Interviewer: The target is a bacterial spermine/spermidine synthase, and the binder is a nanobody directed at a patch of its strands and loops.

The target sequence is: MVTRFEELDWQQTPMGELTLRRRFDPVLNKDVWEAILHDEHLMSTHFTAAEIELGRLGVECATGDNLDVMVGGLGLGYTAQAVLASNRVHSLMVIEAIDQVAQWHTRHLLPISEEIMSDPRMNVEVADFFALMRHDDAERVFDAILVDIDHTPSHHLHPSHGPFYSESGLKEMARHLKPGGVFALWSDDPPDEGFLAVLDTVFTQVSGEVVVFDNPLTGGQSSNTIYLAH

The starting nanobody is: EVQLVESGGGLVQPGGSLRLSCAASGFIESFYLTAWYRQAPGKGRELVAGIVSDGRTIYADSVKGRFTISRDNAKNTLYLQMNSLRPEDTAVYYCAAFEYEYISWDIEIHWGQGTLVTVSS

How do they meet?

Designer: All structures and binding outcomes here are computational estimates, and none has been measured. The nanobody's framework lies along the target's N-terminal stretch, making backbone hydrogen bonds to T3 and F5. CDR1 and CDR2 cover the target's P26 and V27, while CDR3 reaches its R23, H46, L217 and T218. Each variant makes one edit to the parent sequence, meaning the best design so far, and is compared with it.

Interviewer: What does Y100N do in CDR3?

Designer: It is predicted to weaken binding. The tyrosine rests against the target's L217 and T218, and with asparagine the complex cannot be placed reliably. A short polar side chain probably cannot cover that loop as the ring does.

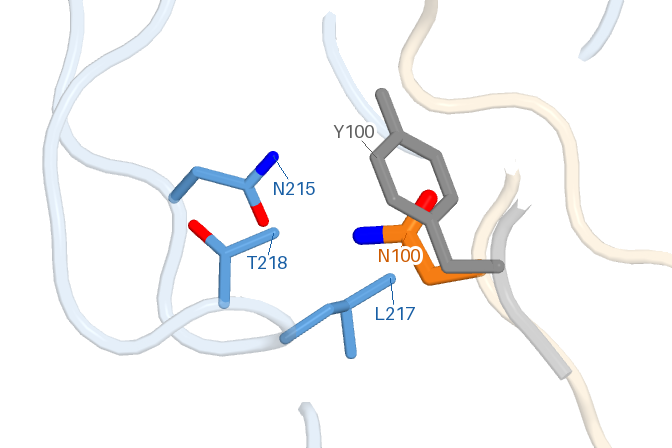
Y100N near target N215, L217 and T218, with the old side chain gray, the new one orange and target residues blue. Throughout, dashed lines are the polar contacts of just the one model drawn; the text counts only contacts that most of the models share.

Interviewer: And L33I, in CDR1?

Designer: That is a large predicted loss. Leucine touches the target's P26 and V27, while the variant has no dependable pose. Isoleucine is equally large and hydrophobic, so branching closer to the backbone may be what spoils the fit.

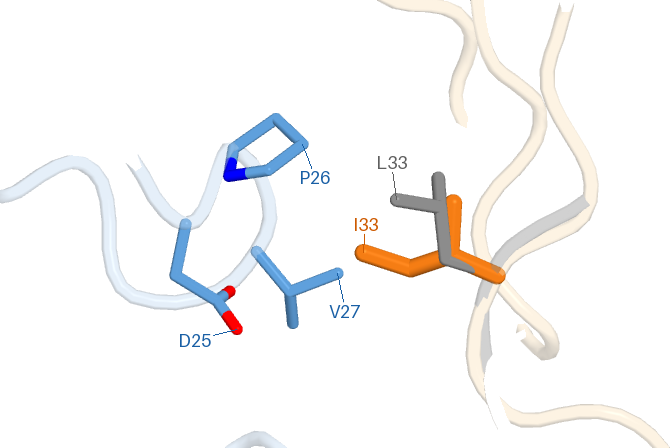
L33I overlaid on the parent's pose, beside target D25, P26 and V27.

Interviewer: What about I58E, in CDR2?

Designer: Binding is predicted to weaken sharply. Isoleucine lies against the target's P26, and glutamate leaves the docking uncertain. A proline ring offers nothing to pair with a charge, which plausibly makes a carboxylate costly here.

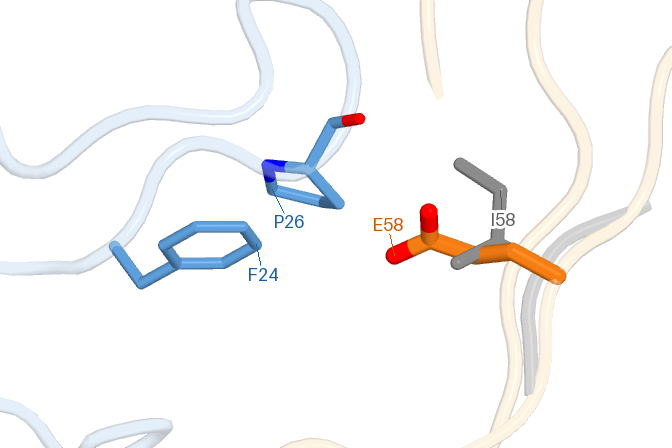
I58E overlaid on the parent's pose, with target F24 and P26.

Interviewer: How does I107L fare in CDR3?

Designer: It brings a large predicted loss. Isoleucine sits against the target's H46 and L217, but no trustworthy arrangement emerges with leucine. Since the two are isomers, this spot seems to depend on shape as well as hydrophobicity.

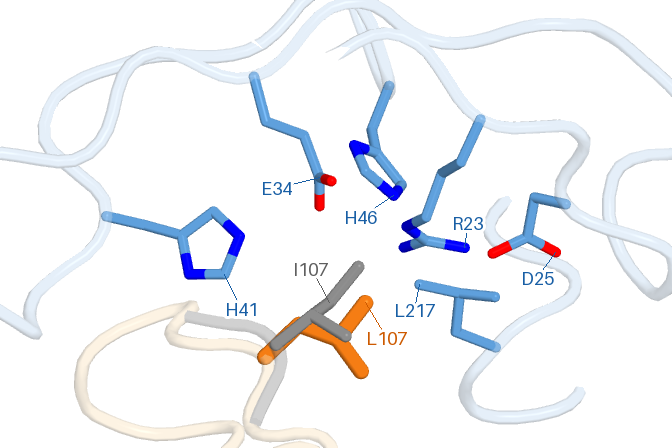
I107L on the parent's pose, among target residues including H41, H46 and L217.

Interviewer: What happens with Y32M, in CDR1?

Designer: It is predicted to weaken binding greatly. Tyrosine does two jobs, hydrogen bonding to the target's D25 and pressing against its V27 and L217. The variant's placement is unclear. Methionine is hydrophobic but lacks both the flat ring and the hydroxyl, and either could matter.

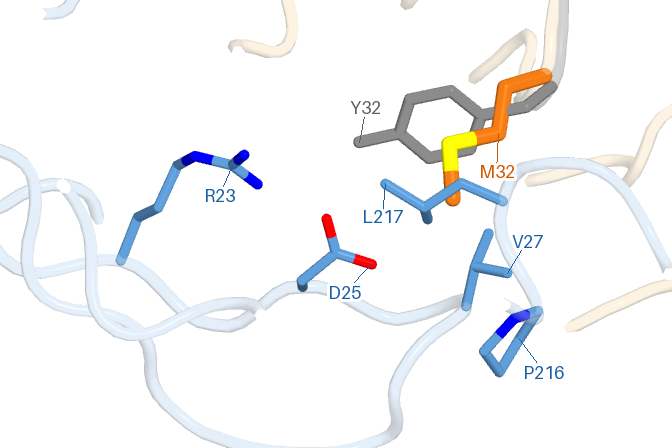
Y32M on the parent's pose, near target R23, D25, V27 and L217.

Interviewer: And I109V, in CDR3?

Designer: The predicted loss is large. Isoleucine contacts the target's F5 and R23, and the valine variant has no reliable pose. Valine keeps the branching but is one carbon smaller, so it may fall short of that surface.

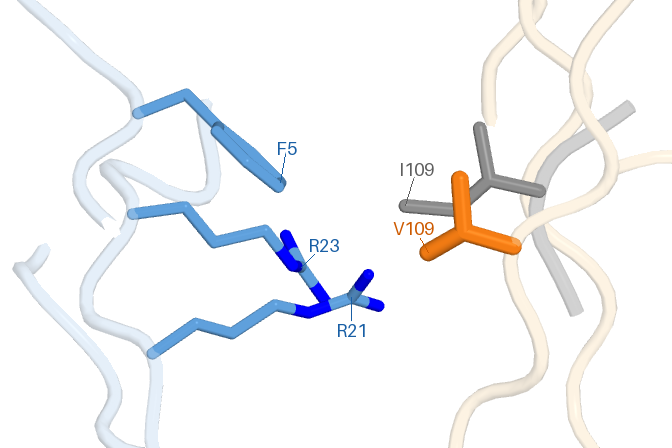
I109V with target F5, R21 and R23.

Interviewer: What does F98I do in the same loop?

Designer: This edit is predicted to weaken binding substantially. Phenylalanine lies against the target's R23, whereas isoleucine's contacts cannot be assigned with confidence. An aromatic face can interact favorably with arginine's flat, charged end, and losing that is a possible cause.

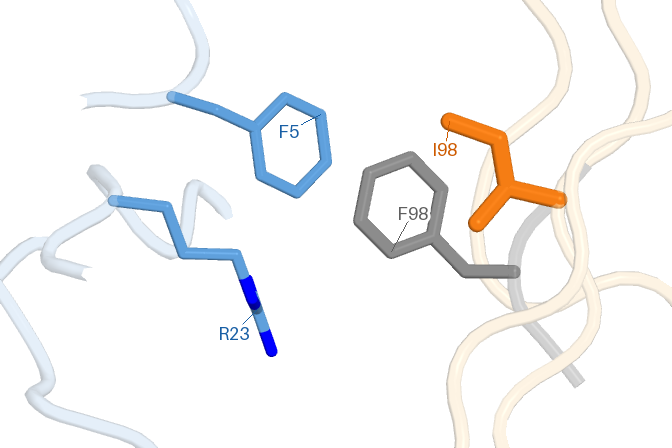
F98I beside target F5 and R23.

Interviewer: What about I58F, in CDR2?

Designer: It is predicted to strengthen binding, and this variant becomes the parent sequence. Phenylalanine meets the target's P26 just as isoleucine does, but aromatic rings stack well on proline, which may explain the gain.

Contacts also shift elsewhere. Binder Y32 adds a hydrogen bond to target R23, and binder W105 reaches target F47. Binder L33 loses target V27, binder I109 loses target R23, and the positive charges of binder K43 and target R4 are no longer close. The benefit may therefore be partly indirect.

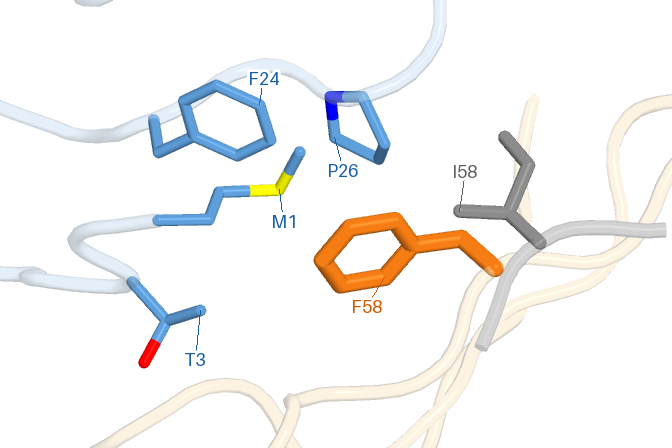
I58F with target M1, T3, F24 and P26.

Interviewer: With F58 in place, how does Y32F fare?

Designer: It gives a large predicted loss. In the parent sequence, tyrosine hydrogen bonds to the target's R23 and D25 and touches its V27 and L217. Phenylalanine removes only the hydroxyl, yet no convincing pose remains. That suggests the hydrogen bonds matter and the ring alone is insufficient.

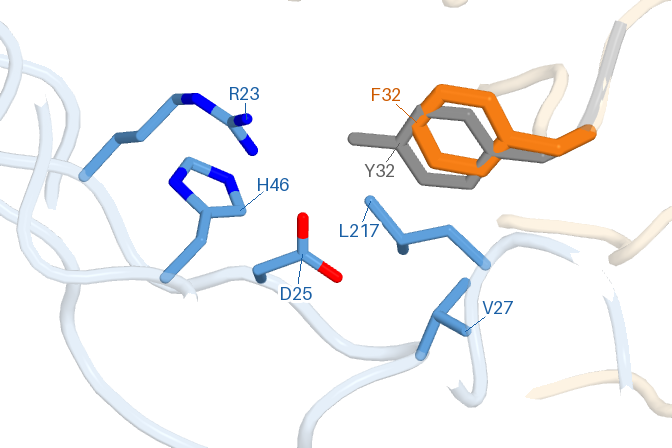
Y32F on the parent's pose, near target R23, D25, V27 and L217.

Interviewer: And F58D?

Designer: Binding is predicted to weaken markedly. The ring covering the target's P26 is gone, and the docking becomes uncertain. Together with the glutamate variant, this suggests that an acidic side chain is a poor partner for that nonpolar surface.

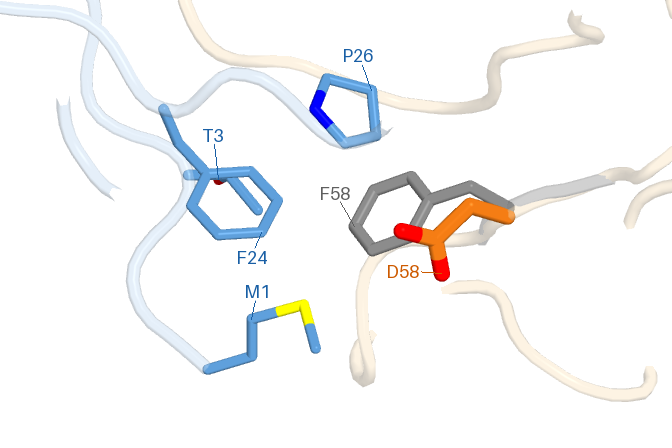
F58D overlaid on the parent's pose, with target M1, T3, F24 and P26.

Interviewer: What comes of I107Y?

Designer: A large predicted loss. In the current parent sequence, isoleucine nestles against the target's H41 and H46, while tyrosine yields no dependable arrangement. Its long, rigid side chain may not fit the space beside those histidines.

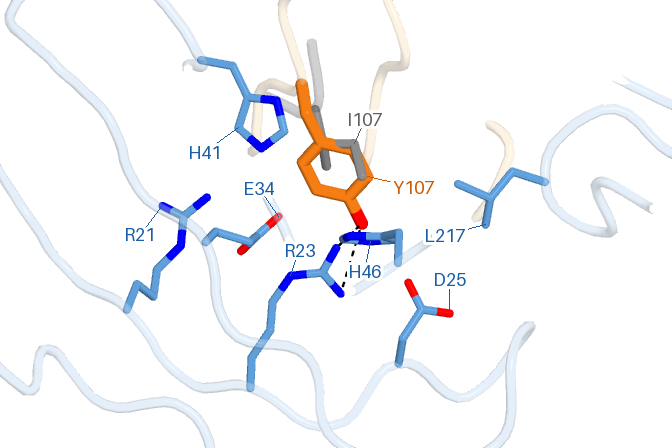
I107Y among target residues including R23, E34, H41 and H46.

Interviewer: How about Y32H?

Designer: It is predicted to weaken binding severely. Tyrosine's hydrogen bonds to the target's R23 and D25 give way to an unresolved interface. Histidine is aromatic and can hydrogen bond, but it is shorter and probably cannot put a polar atom where the hydroxyl sits.

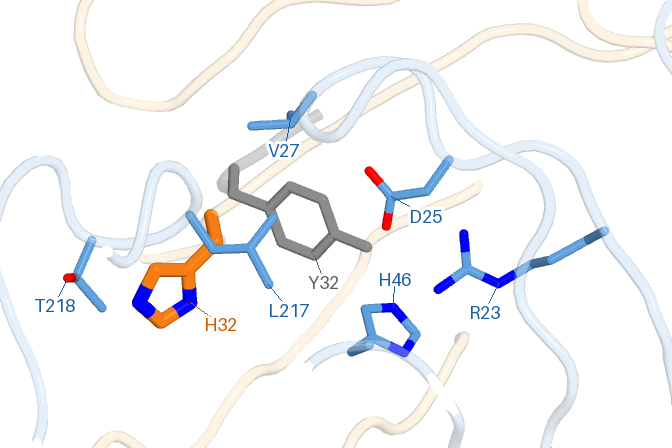
Y32H near target R23, D25, V27 and L217.

Interviewer: What does I107N do?

Designer: The result is a large predicted loss. Isoleucine's packing against the target's H41 and H46 has no reliable counterpart in the variant. Asparagine is only somewhat smaller, but its amide presumably cannot replace a hydrocarbon surface, even next to histidines.

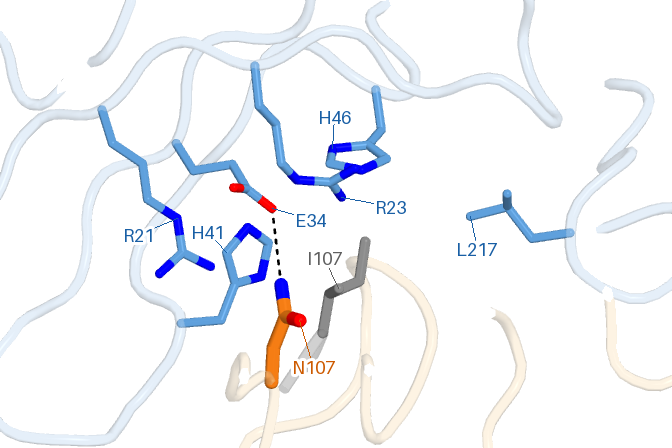
I107N with target residues including E34, H41, H46 and L217.

Interviewer: And Y32R?

Designer: That is predicted to weaken binding greatly. Tyrosine bridges the target's R23 and D25, and with arginine the pose is uncertain. Arginine could in principle pair with D25, but it would also bring positive charge near R23 and remove the ring from V27 and L217.

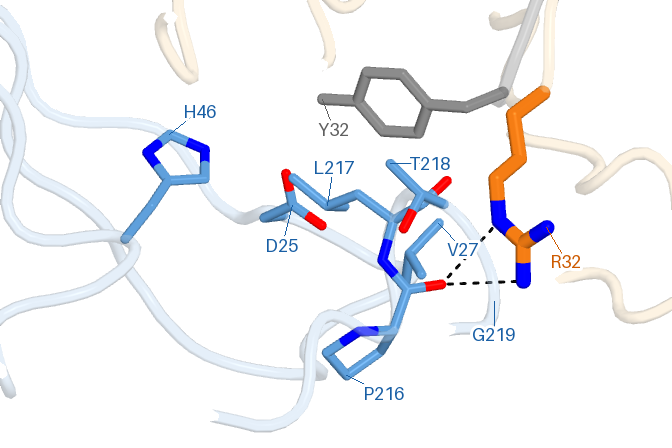
Y32R near target residues including D25, V27, H46 and L217.

Interviewer: What about Y32L?

Designer: Here too the predicted loss is large. Leucine might suit the target's V27 and L217, but it cannot make tyrosine's hydrogen bonds, and the complex has no clear placement. The replacements at this position all point to a need for ring and hydroxyl together.

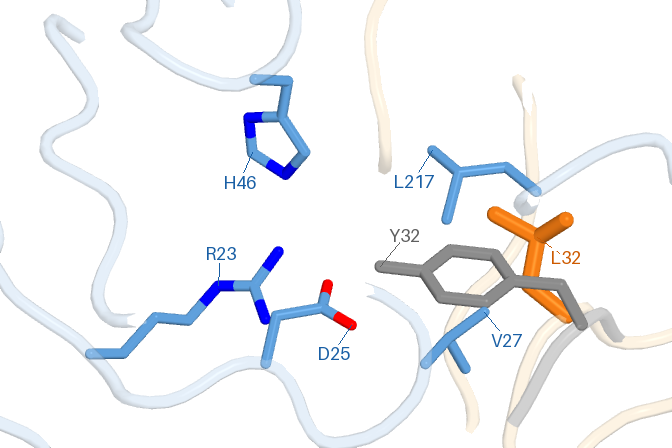
Y32L on the parent's pose, beside target R23, D25, V27 and L217.

Interviewer: How does I109M fare?

Designer: It is predicted to weaken binding sharply. Isoleucine touches the target's F5, and methionine keeps that contact while also reaching target R21, so the contacts do not explain the loss. With valine also disfavored, isoleucine's particular length and shape may be what counts.

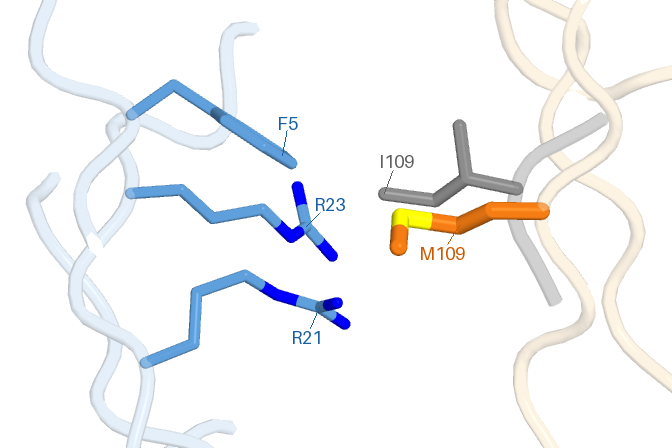
I109M with target F5, R21 and R23.

Interviewer: What happens with W105G, in CDR3?

Designer: It is a predicted gain, and the edit joins the parent sequence. Tryptophan lies against the target's F47, F213 and S222, whereas glycine only grazes its H41. Meanwhile, binder I107 regains contact with target L217. Removing the bulky ring, or adding glycine's flexibility, may let the loop settle better, even at the price of direct contacts.

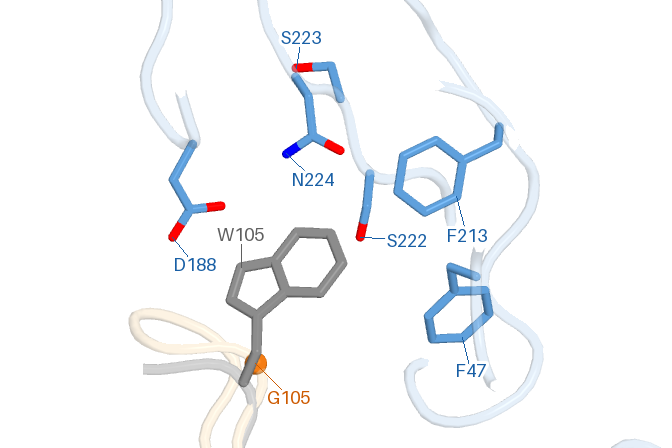
W105G near target residues including F47, D188, F213 and S222.

Interviewer: Which design ranks best overall?

Designer: The one carrying I58F and W105G. It shows a large predicted gain over the start, although its modelled interface is only moderately confident.

Its sequence is: EVQLVESGGGLVQPGGSLRLSCAASGFIESFYLTAWYRQAPGKGRELVAGIVSDGRTFYADSVKGRFTISRDNAKNTLYLQMNSLRPEDTAVYYCAAFEYEYISGDIEIHWGQGTLVTVSS

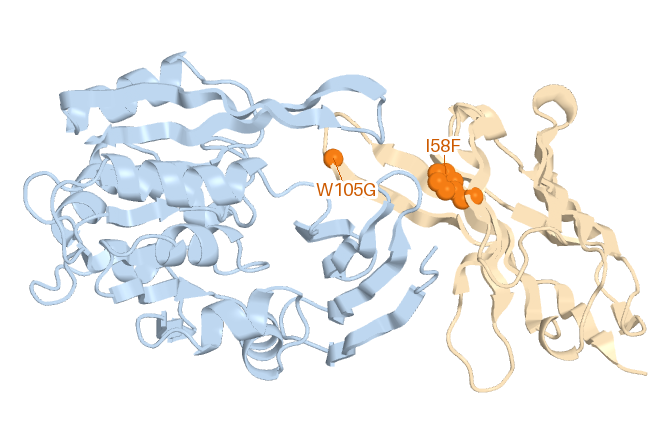
The whole final complex, with the target pale blue, the binder pale orange and the changes at binder positions 58 and 105 as orange spheres.

Interviewer: What does this target want from a binder?

Designer: The predictions favor close, mostly nonpolar packing around a precisely placed tyrosine. That is binder Y32, whose hydroxyl bonds to target D25 while its ring meets V27 and L217. Over the target's P26, they favor leucine at binder position 33 and phenylalanine at 58.

In CDR3, they favor aromatic F98 against target R23 and Y100 against target L217 and T218, with Y100 also hydrogen bonding to target N215 in the final model. Isoleucine is preferred at 107, against target H46 and L217, and at 109, against target F5. The binder's framework residues Y37, R45, L47 and W111 hold the stretch around target T3 and F5, though no variant tests them.

The predictions argue against acidic residues at binder position 58, losing the hydroxyl at 32, and dropping the rings at 98 or 100. They also warn against treating similar hydrophobic residues as interchangeable at 33, 107 and 109. At 105 they favor glycine over tryptophan, so a side chain that touches more of the target does not always help.